# Side-chain replacements in a nanobody against a Paenibacillus DUF1257 protein

The site on this DUF1257 domain-containing protein from Paenibacillus poses a problem of mixed chemistry. A nonpolar helix face and aliphatic strand residues lie alongside histidines and a polar loop, so a binder must cover hydrocarbon while accommodating groups that seek hydrogen bonds. All structures and binding effects here are computed, and none is measured.

Target: MSHWVEKKTNFVDIETLAEACKLIGLTLTENERARGWNGNSIKAEYVIKLKGKYDIAFIQKDGRWDISADWYDGSVEKAIGKDGNNLKQAYTAAAALKVARAHGHPVEMQRTDNGEIKLVLTVGARG

Starting nanobody: EVQLVESGGGVVQPGGSLRLSCVASRILSDLDLMAWYRQTPGNQRDWLATIYSKDLKSYADSVKGRFTVSRDNAKNTVYLQMNSLRPEDTALYYCRDYIRDYWGQGTLVTVSS

The predicted pose of the binder on its target:
């Protein structure tokens, strides 16, 4: 049960993934080792270093950066959600902000009480 | 793998209306960050509208007030309602999935003068 398990993503753009990590309080690092079970580690082009025993590696497949981690003790799930869903939501928010900035449109994000990220118009802004 | 198929293009008189559809080949959970573009020969694709979420949309100035983007998640479809069409709206219209970085093949709209 303490093996590297991959989860599919739609993470195509690394700049957007880095911003997504920031939105949920994590940092994407480059060319580091991700810690796994029993002192094992893998070198990956992109890694999220976590406080617990296990780190998150990103493995490129078919133009995407899929999640690879040991999910056994729940620390990875706590950091990025079940199947990485909190990170996936943050990625969508980061992508939306990038698109909105490119078109000059006032879009912001809000974090809800249950940890969800939602996009909203800038309510009360002029115009 | 997801493919996008546009439809609803055709020939229309100035002042007329058309509704374009973009159907994804697989069900997408929310159809977030879908956009419409158009292209005339020899030019780059021009952005027209983005649907960020059900209730959050943006439009290029050239089409604001005339075009409306919407979606129907049950049908896995994004729409572009085009009203008050002008000859300069003649173009090949594309939908785009920003999340997965896919483009459709386009549907032709001709506004005859």
């Amino acid at each position: 049960m303490s093996h590297w398990v991959e989860k599919k993503t739609n993470f195509v753009d690394i700049e957007t993934l880095a911003e997504a990590c920031k939105l949920i309080g994590l940092t994407l690092t480059e060319n580091e080792r991700a810690r796994g079970w029993n002192g094992n580690s893998i070198k990956a082009e992109y890694v999220i270093k976590l406080k617990g025993k296990y780190d998150i590696a990103f493995i490129q497949k078919d133009g995407r950066w899929d999640i690879s981690a040991d999910w056994y003790d729940g620390s990875v799930e706590k950091a990025i959600g079940k199947d990485g869903n909190n990170l996936k939501q943050a990625y969508t928010a980061a992508a939306a902000l990038k698109v909105a900035r490119a078109h000059g449109h006032p879009v912001e994000m809000q974090r809800t009480d249950n940890g969800e990220i939602k996009l909203v118009l800038t309510v009360g802004a002029r115009g | 793998e997801v493919q996008l198929v546009e439809s609803g293009g055709g020939v229309v008189q100035p002042g007329g209306s058309l509704r374009l559809s973009c159907v994804a080949s697989r069900i997408l959970s929310d159809l977030d960050l879908m956009a419409w573009y158009r292209q005339t020969p020899g030019n780059q694709r021009d952005w027209l509208a983005t649907i960020y979420s059900k209730d959050l949309k943006s439009y290029a100035d050239s089409v604001k007030g005339r075009f409306t983007v919407s979606r129907d998640n049950a049908k896995n479809t994004v729409y572009l309602q085009m009203n008050s069409l002008r000859p300069e709206d003649t173009a090949l219209y594309y939908c785009r999935d920003y999340i997965r970085d896919y483009w459709g093949q386009g549907t032709l709209v001709t506004v005859s003068s």

Numbering is sequential along each chain, not by an antibody scheme. Initially, binder L33, Y52 and Y98 rest on target helix residues A95, A96, V99 and A100, with Y98 hydrogen-bonded to target H103. Binder W47 and S58 meet target H105, binder L56 covers target L119 and L121, and binder I99 and R100 reach target N10. Each mutant is made from, and compared with, the best design so far.

## S53T and R100L

S53T with R100L probably brings a large gain in affinity. In CDR2, T53 reaches target L119, which serine does not steadily touch. In CDR3, L100 keeps target N10 and adds R64, plausibly because it removes a positive charge near that arginine.

Binder I99 leaves target T92, but binder I27 gains target K8, and the backbones of binder S25 and I27 hydrogen-bond to target R64 and N10, respectively. Both replacements are kept, with their separate contributions unresolved.

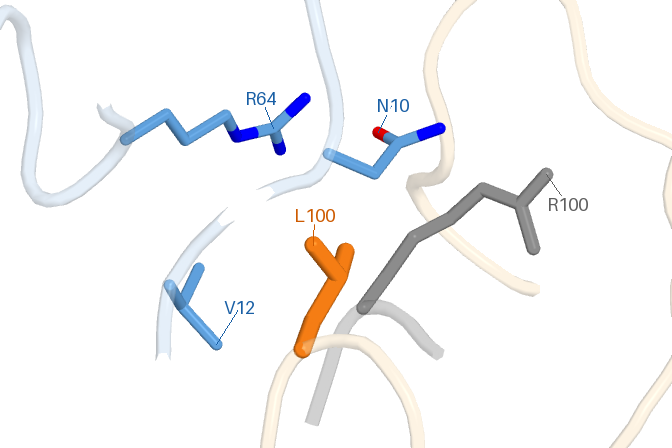
R100L near target N10, V12 and R64, with the old side chain gray, the new one orange and target residues blue. Here and below, any dashes link polar atoms that lie close in one sampled model; a bond that most other predictions lack is treated as absent in the text.

## Y52F and Y98F

Judged against the best design so far, Y52F with Y98F lowers predicted binding. The rings still touch the target helix, but without hydroxyls, binder position 52 loses its hydrogen bond to target H105 and position 98 its bond to H103. Either loss could matter, and both tyrosines stay.

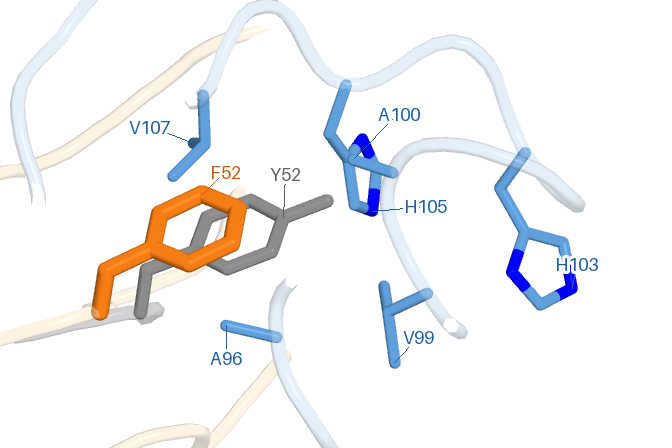
Y52F beside target A96, V99, A100 and H105.

## L33N and Y102F

L33N with Y102F is expected to weaken the complex greatly, and no reliable binding geometry emerges. Binder L33, in CDR1, lies on target A95 and A96, whereas binder Y102 makes no steady contact. A polar amide facing alanine methyls is the likelier cause. Neither replacement is kept.

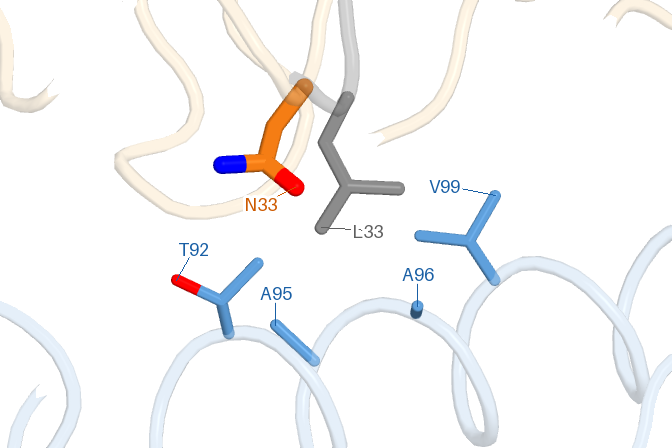
L33N overlaid on the earlier pose, near target A95, A96 and V99.

## L56V

For L56V, predicted affinity is about level. Leucine touches target V107, L119 and L121, while the shorter valine touches V120 and L121. This strand surface appears to accept either aliphatic side chain, and leucine remains in place.

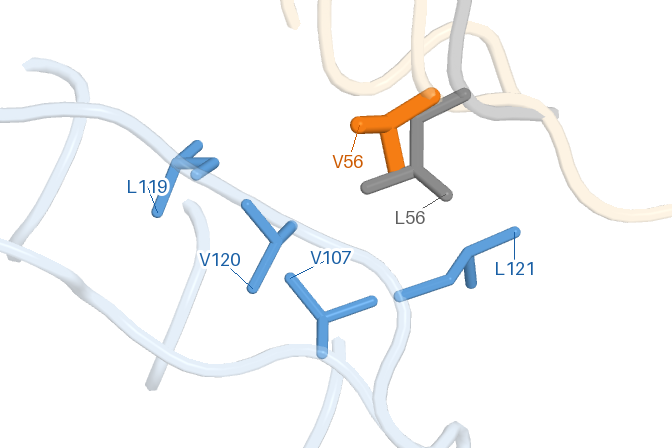
L56V beside target V107, L119, V120 and L121.

## L31I

The binder receives L31I in CDR1, and modelled binding improves. Neither side chain steadily touches the target, although binder I99 regains target T92. Branching near the backbone may adjust the loop, but the contacts offer no direct explanation. I31 is carried forward.

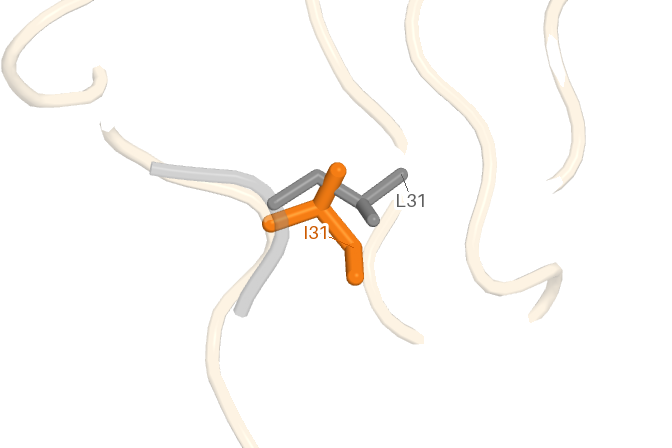
L31I, with no target residue close enough to be drawn.

## R26N and L33K

R26N with L33K probably causes a large loss of affinity, and the binder cannot be placed with confidence. Beforehand, binder R26 touches target N10, and binder L33 covers target A95, A96 and V99. Burying a lysine charge on that nonpolar patch should be costly, though R26N may contribute. Both are discarded.

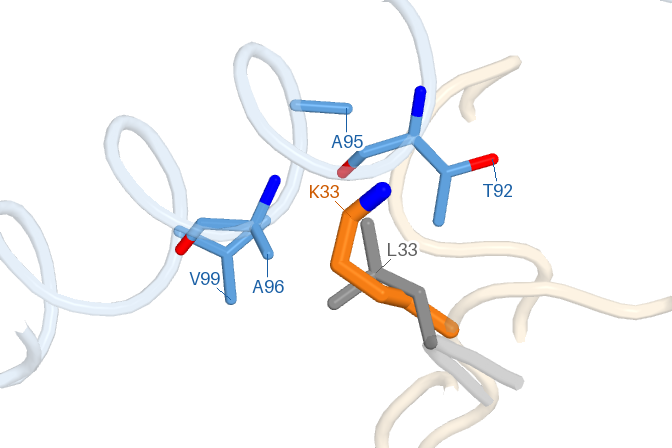
L33K overlaid on the earlier pose, near target A95, A96 and V99.

## Y52P

Relative to the best design so far, Y52P sharply diminishes predicted binding and leaves the pose uncertain. Tyrosine spans target A96, V99 and A100 and hydrogen-bonds to H105. Proline offers neither the reach nor the hydroxyl and may distort CDR2, so it is dropped.

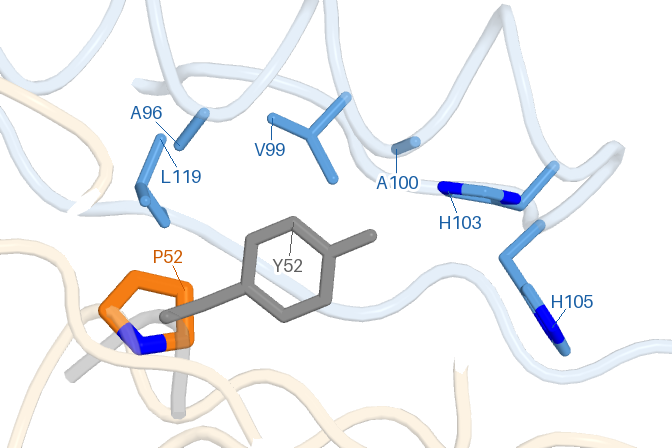
Y52P near target A96, V99, A100 and H105.

## Y52V and Y98R

Y52V with Y98R is expected to destabilize the complex severely, and it yields no dependable pose. The pair removes both rings from target V99, along with the hydroxyls that bond to target H105 and H103. Valine is probably too short and arginine ill-suited to the nonpolar helix, but their effects cannot be separated. Neither is retained.

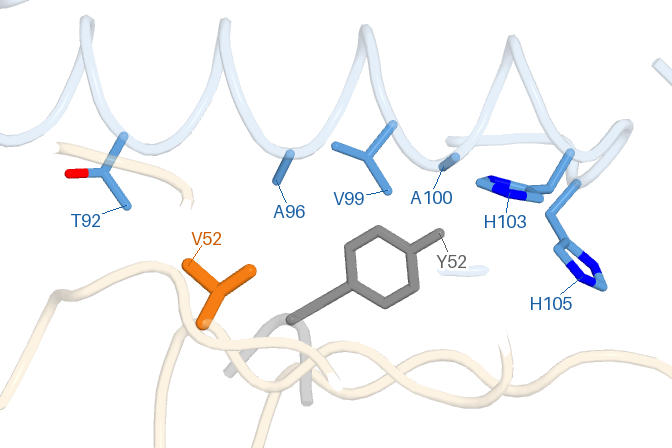
Y52V near target A96, V99, A100 and H105.

## L100F

L100F gives a large predicted loss in affinity. Phenylalanine keeps target N10 but trades R64 for V12. CDR1 and its flank also loosen: binder S25 loses its backbone bond to target R64, and binder R26 and I27 leave target N10 and K8. Hydrophobicity alone seems insufficient here, perhaps because the ring fits poorly. Leucine stays.

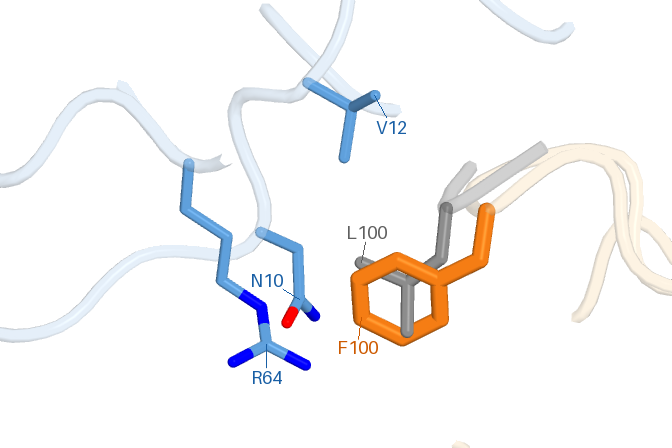
L100F among target N10, V12 and R64.

## Y52I

With Y52I in the binder, computed binding declines steeply. Isoleucine retains target V99 and A100 but loses A96 and the hydrogen bond to H105. Binder T50 and Y102 form new hydrogen bonds to target H103 and R64, while binder S25, R26 and I27 lose contacts. The binder apparently shifts without the tyrosine, and the mutant is set aside.

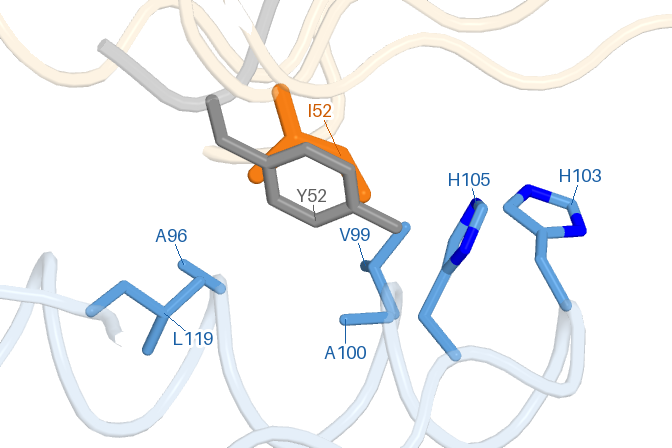
Y52I near target A96, V99, A100 and H105.

## L56V and S58V

L56V with S58V probably gains affinity. V56 covers the same target residues as leucine does in this background: V107, L119, V120 and L121. At binder position 58, a hydrogen bond to target H105 gives way to nonpolar contact with that histidine. Since L56V alone made little difference earlier, V58 is the likelier source of the gain, though it is not tested alone. Both are carried forward.

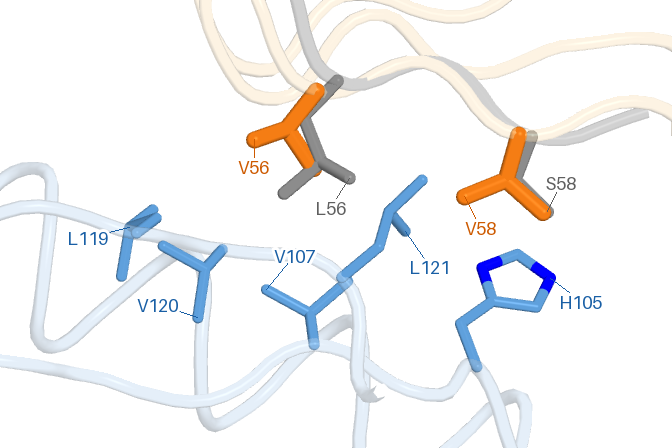
L56V and S58V beside target H105, V107, L119, V120 and L121.

## Y52F and V56F

Compared with the best design so far, Y52F with V56F greatly reduces predicted binding. F52 loses target A96, V107 and H105, hydrogen bond included, and meets H103. F56 keeps only target V107 and L121.

Binder I31 and T50 find target T92 and H103, but the backbone bonds from binder S25 and I27 disappear. The missing hydroxyl and added bulk may both displace the binder, and neither replacement is adopted.

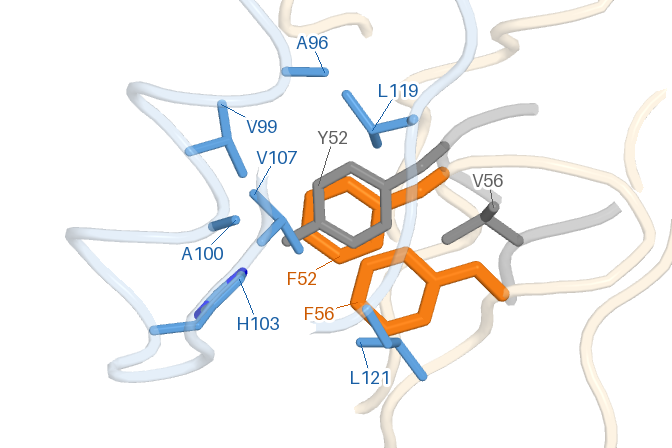
Y52F and V56F near target V99, A100, H103, V107 and L121.

## S29R and V58A

S29R with V58A is expected to weaken the complex substantially. Binder position 29 only grazes target N10 as either residue, and A58 still touches target H105, presumably covering less of it. Binder S25, R26 and I27 lose contacts with target R64, N10 and K8. The local contacts do little to explain so large an effect, and the pair is discarded.

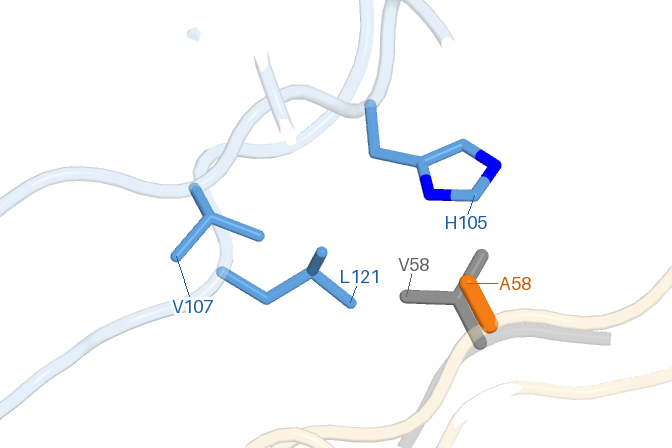
V58A beside target H105, V107 and L121.

## I27L and L33T

For I27L with L33T, predicted affinity falls sharply. Binder I27 touches target K8 and R64 and bonds through its backbone to N10, whereas L27 makes no steady contact. The shorter, more polar T33 loses target A95 and only skims A96 and V99. New contacts from binder S29 to target N10 and binder V58 to target P106 evidently do not compensate. Neither replacement is kept.

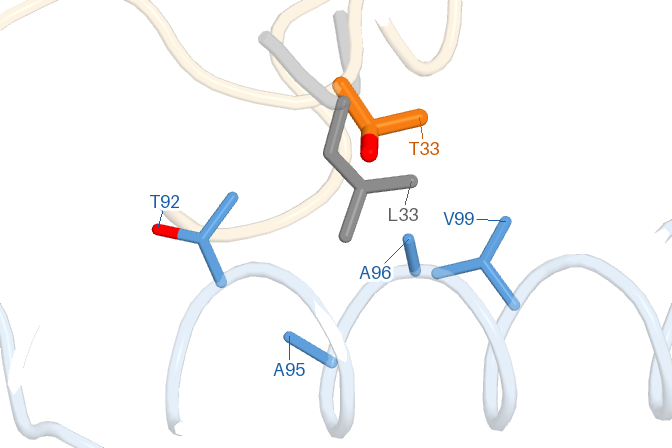
L33T near target A95, A96 and V99.

## V58S and L100R

The binder reverts at two positions, V58S and L100R, and modelled binding drops markedly. S58 still touches target H105. R100 hydrogen-bonds to target N10 but loses R64, and binder S25, R26 and I27 again lose contacts. Repulsion between the arginines is plausible, although V58S may share responsibility. V58 and L100 remain.

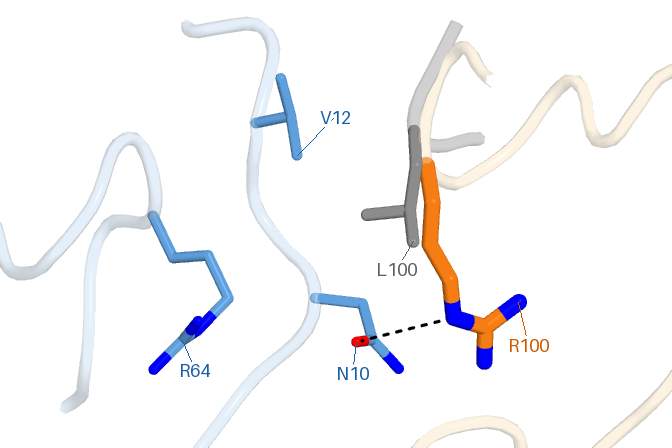
L100R among target N10, V12 and R64.

## R26K and S29F

R26K with S29F probably loses affinity. K26 preserves the charge but not the contact with target N10, while F29 settles against target T9 and N10. Binder I27 leaves target K8, and the backbone bonds to target R64 and N10 vanish. The added ring contact may come at the expense of the loop's placement, and the mutant is not retained.

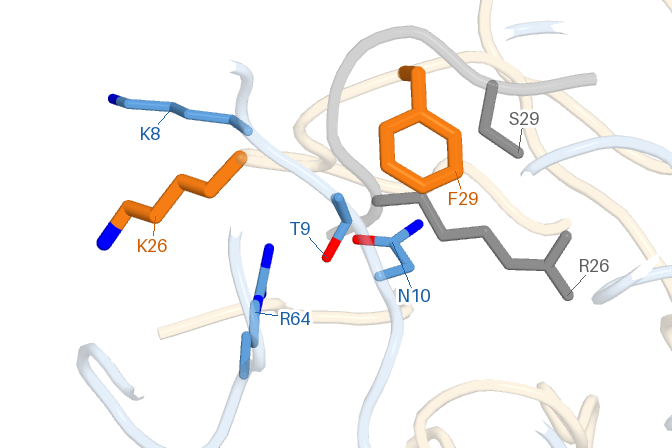
R26K and S29F near target K8, T9, N10 and R64.

## L33W

Judged against the best design so far, L33W greatly diminishes predicted binding, with no trustworthy pose. Tryptophan is largely nonpolar, but probably too big for the space leucine fills against target A95, A96 and V99. Leucine is kept.

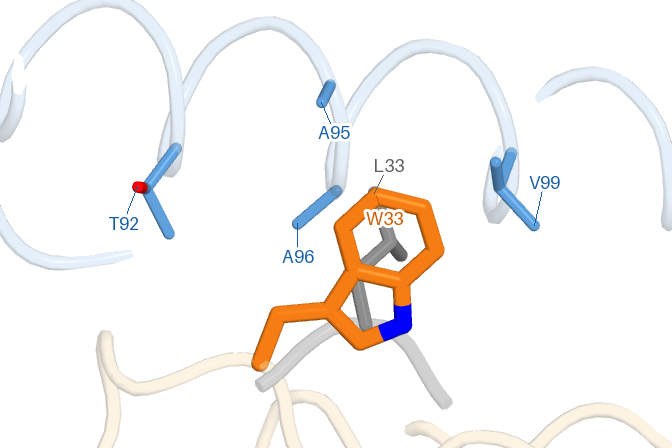
L33W near target T92, A95, A96 and V99.

## What the target wants from a binder

The best design overall carries L31I, S53T, L56V, S58V and R100L. It has a confidently modelled interface and is predicted to bind far better than the starting nanobody.

Final nanobody: EVQLVESGGGVVQPGGSLRLSCVASRILSDIDLMAWYRQTPGNQRDWLATIYTKDVKVYADSVKGRFTVSRDNAKNTVYLQMNSLRPEDTALYYCRDYILDYWGQGTLVTVSS

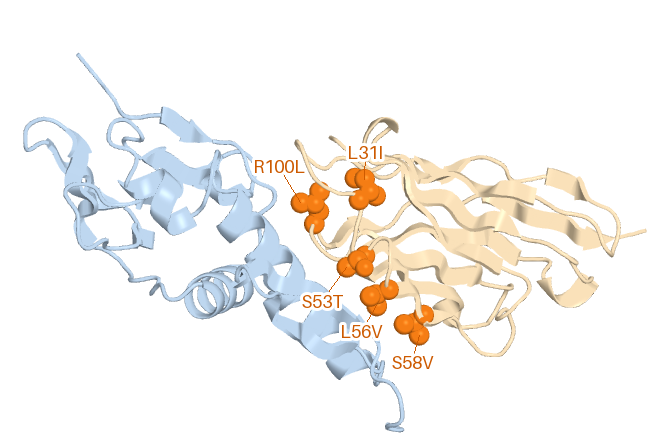
The whole final complex, with the target pale blue, the binder pale orange and side chains that differ from the start as orange spheres.

On the target helix, the predictions favor leucine at binder position 33 and tyrosines at 52 and 98, whose rings cover nonpolar surface while their hydroxyls reach target H105 and H103. The evidence for Y98 comes only from paired replacements. Along the target strands and H105, they favor compact side chains: threonine at binder position 53, valine or leucine at 56, and valine at 58.

Near target K8, N10 and R64, the predictions favor binder L100 together with R26 and I27, an arrangement that accompanies backbone hydrogen bonds from binder S25 and I27. Isoleucine is preferred at binder position 31, apparently for indirect reasons.

They disfavor polar, charged or oversized residues at binder position 33, loss of the tyrosine at 52, and phenylalanine or, probably, arginine at 100. New contacts are best avoided when they cost the backbone hydrogen bonds in and beside CDR1.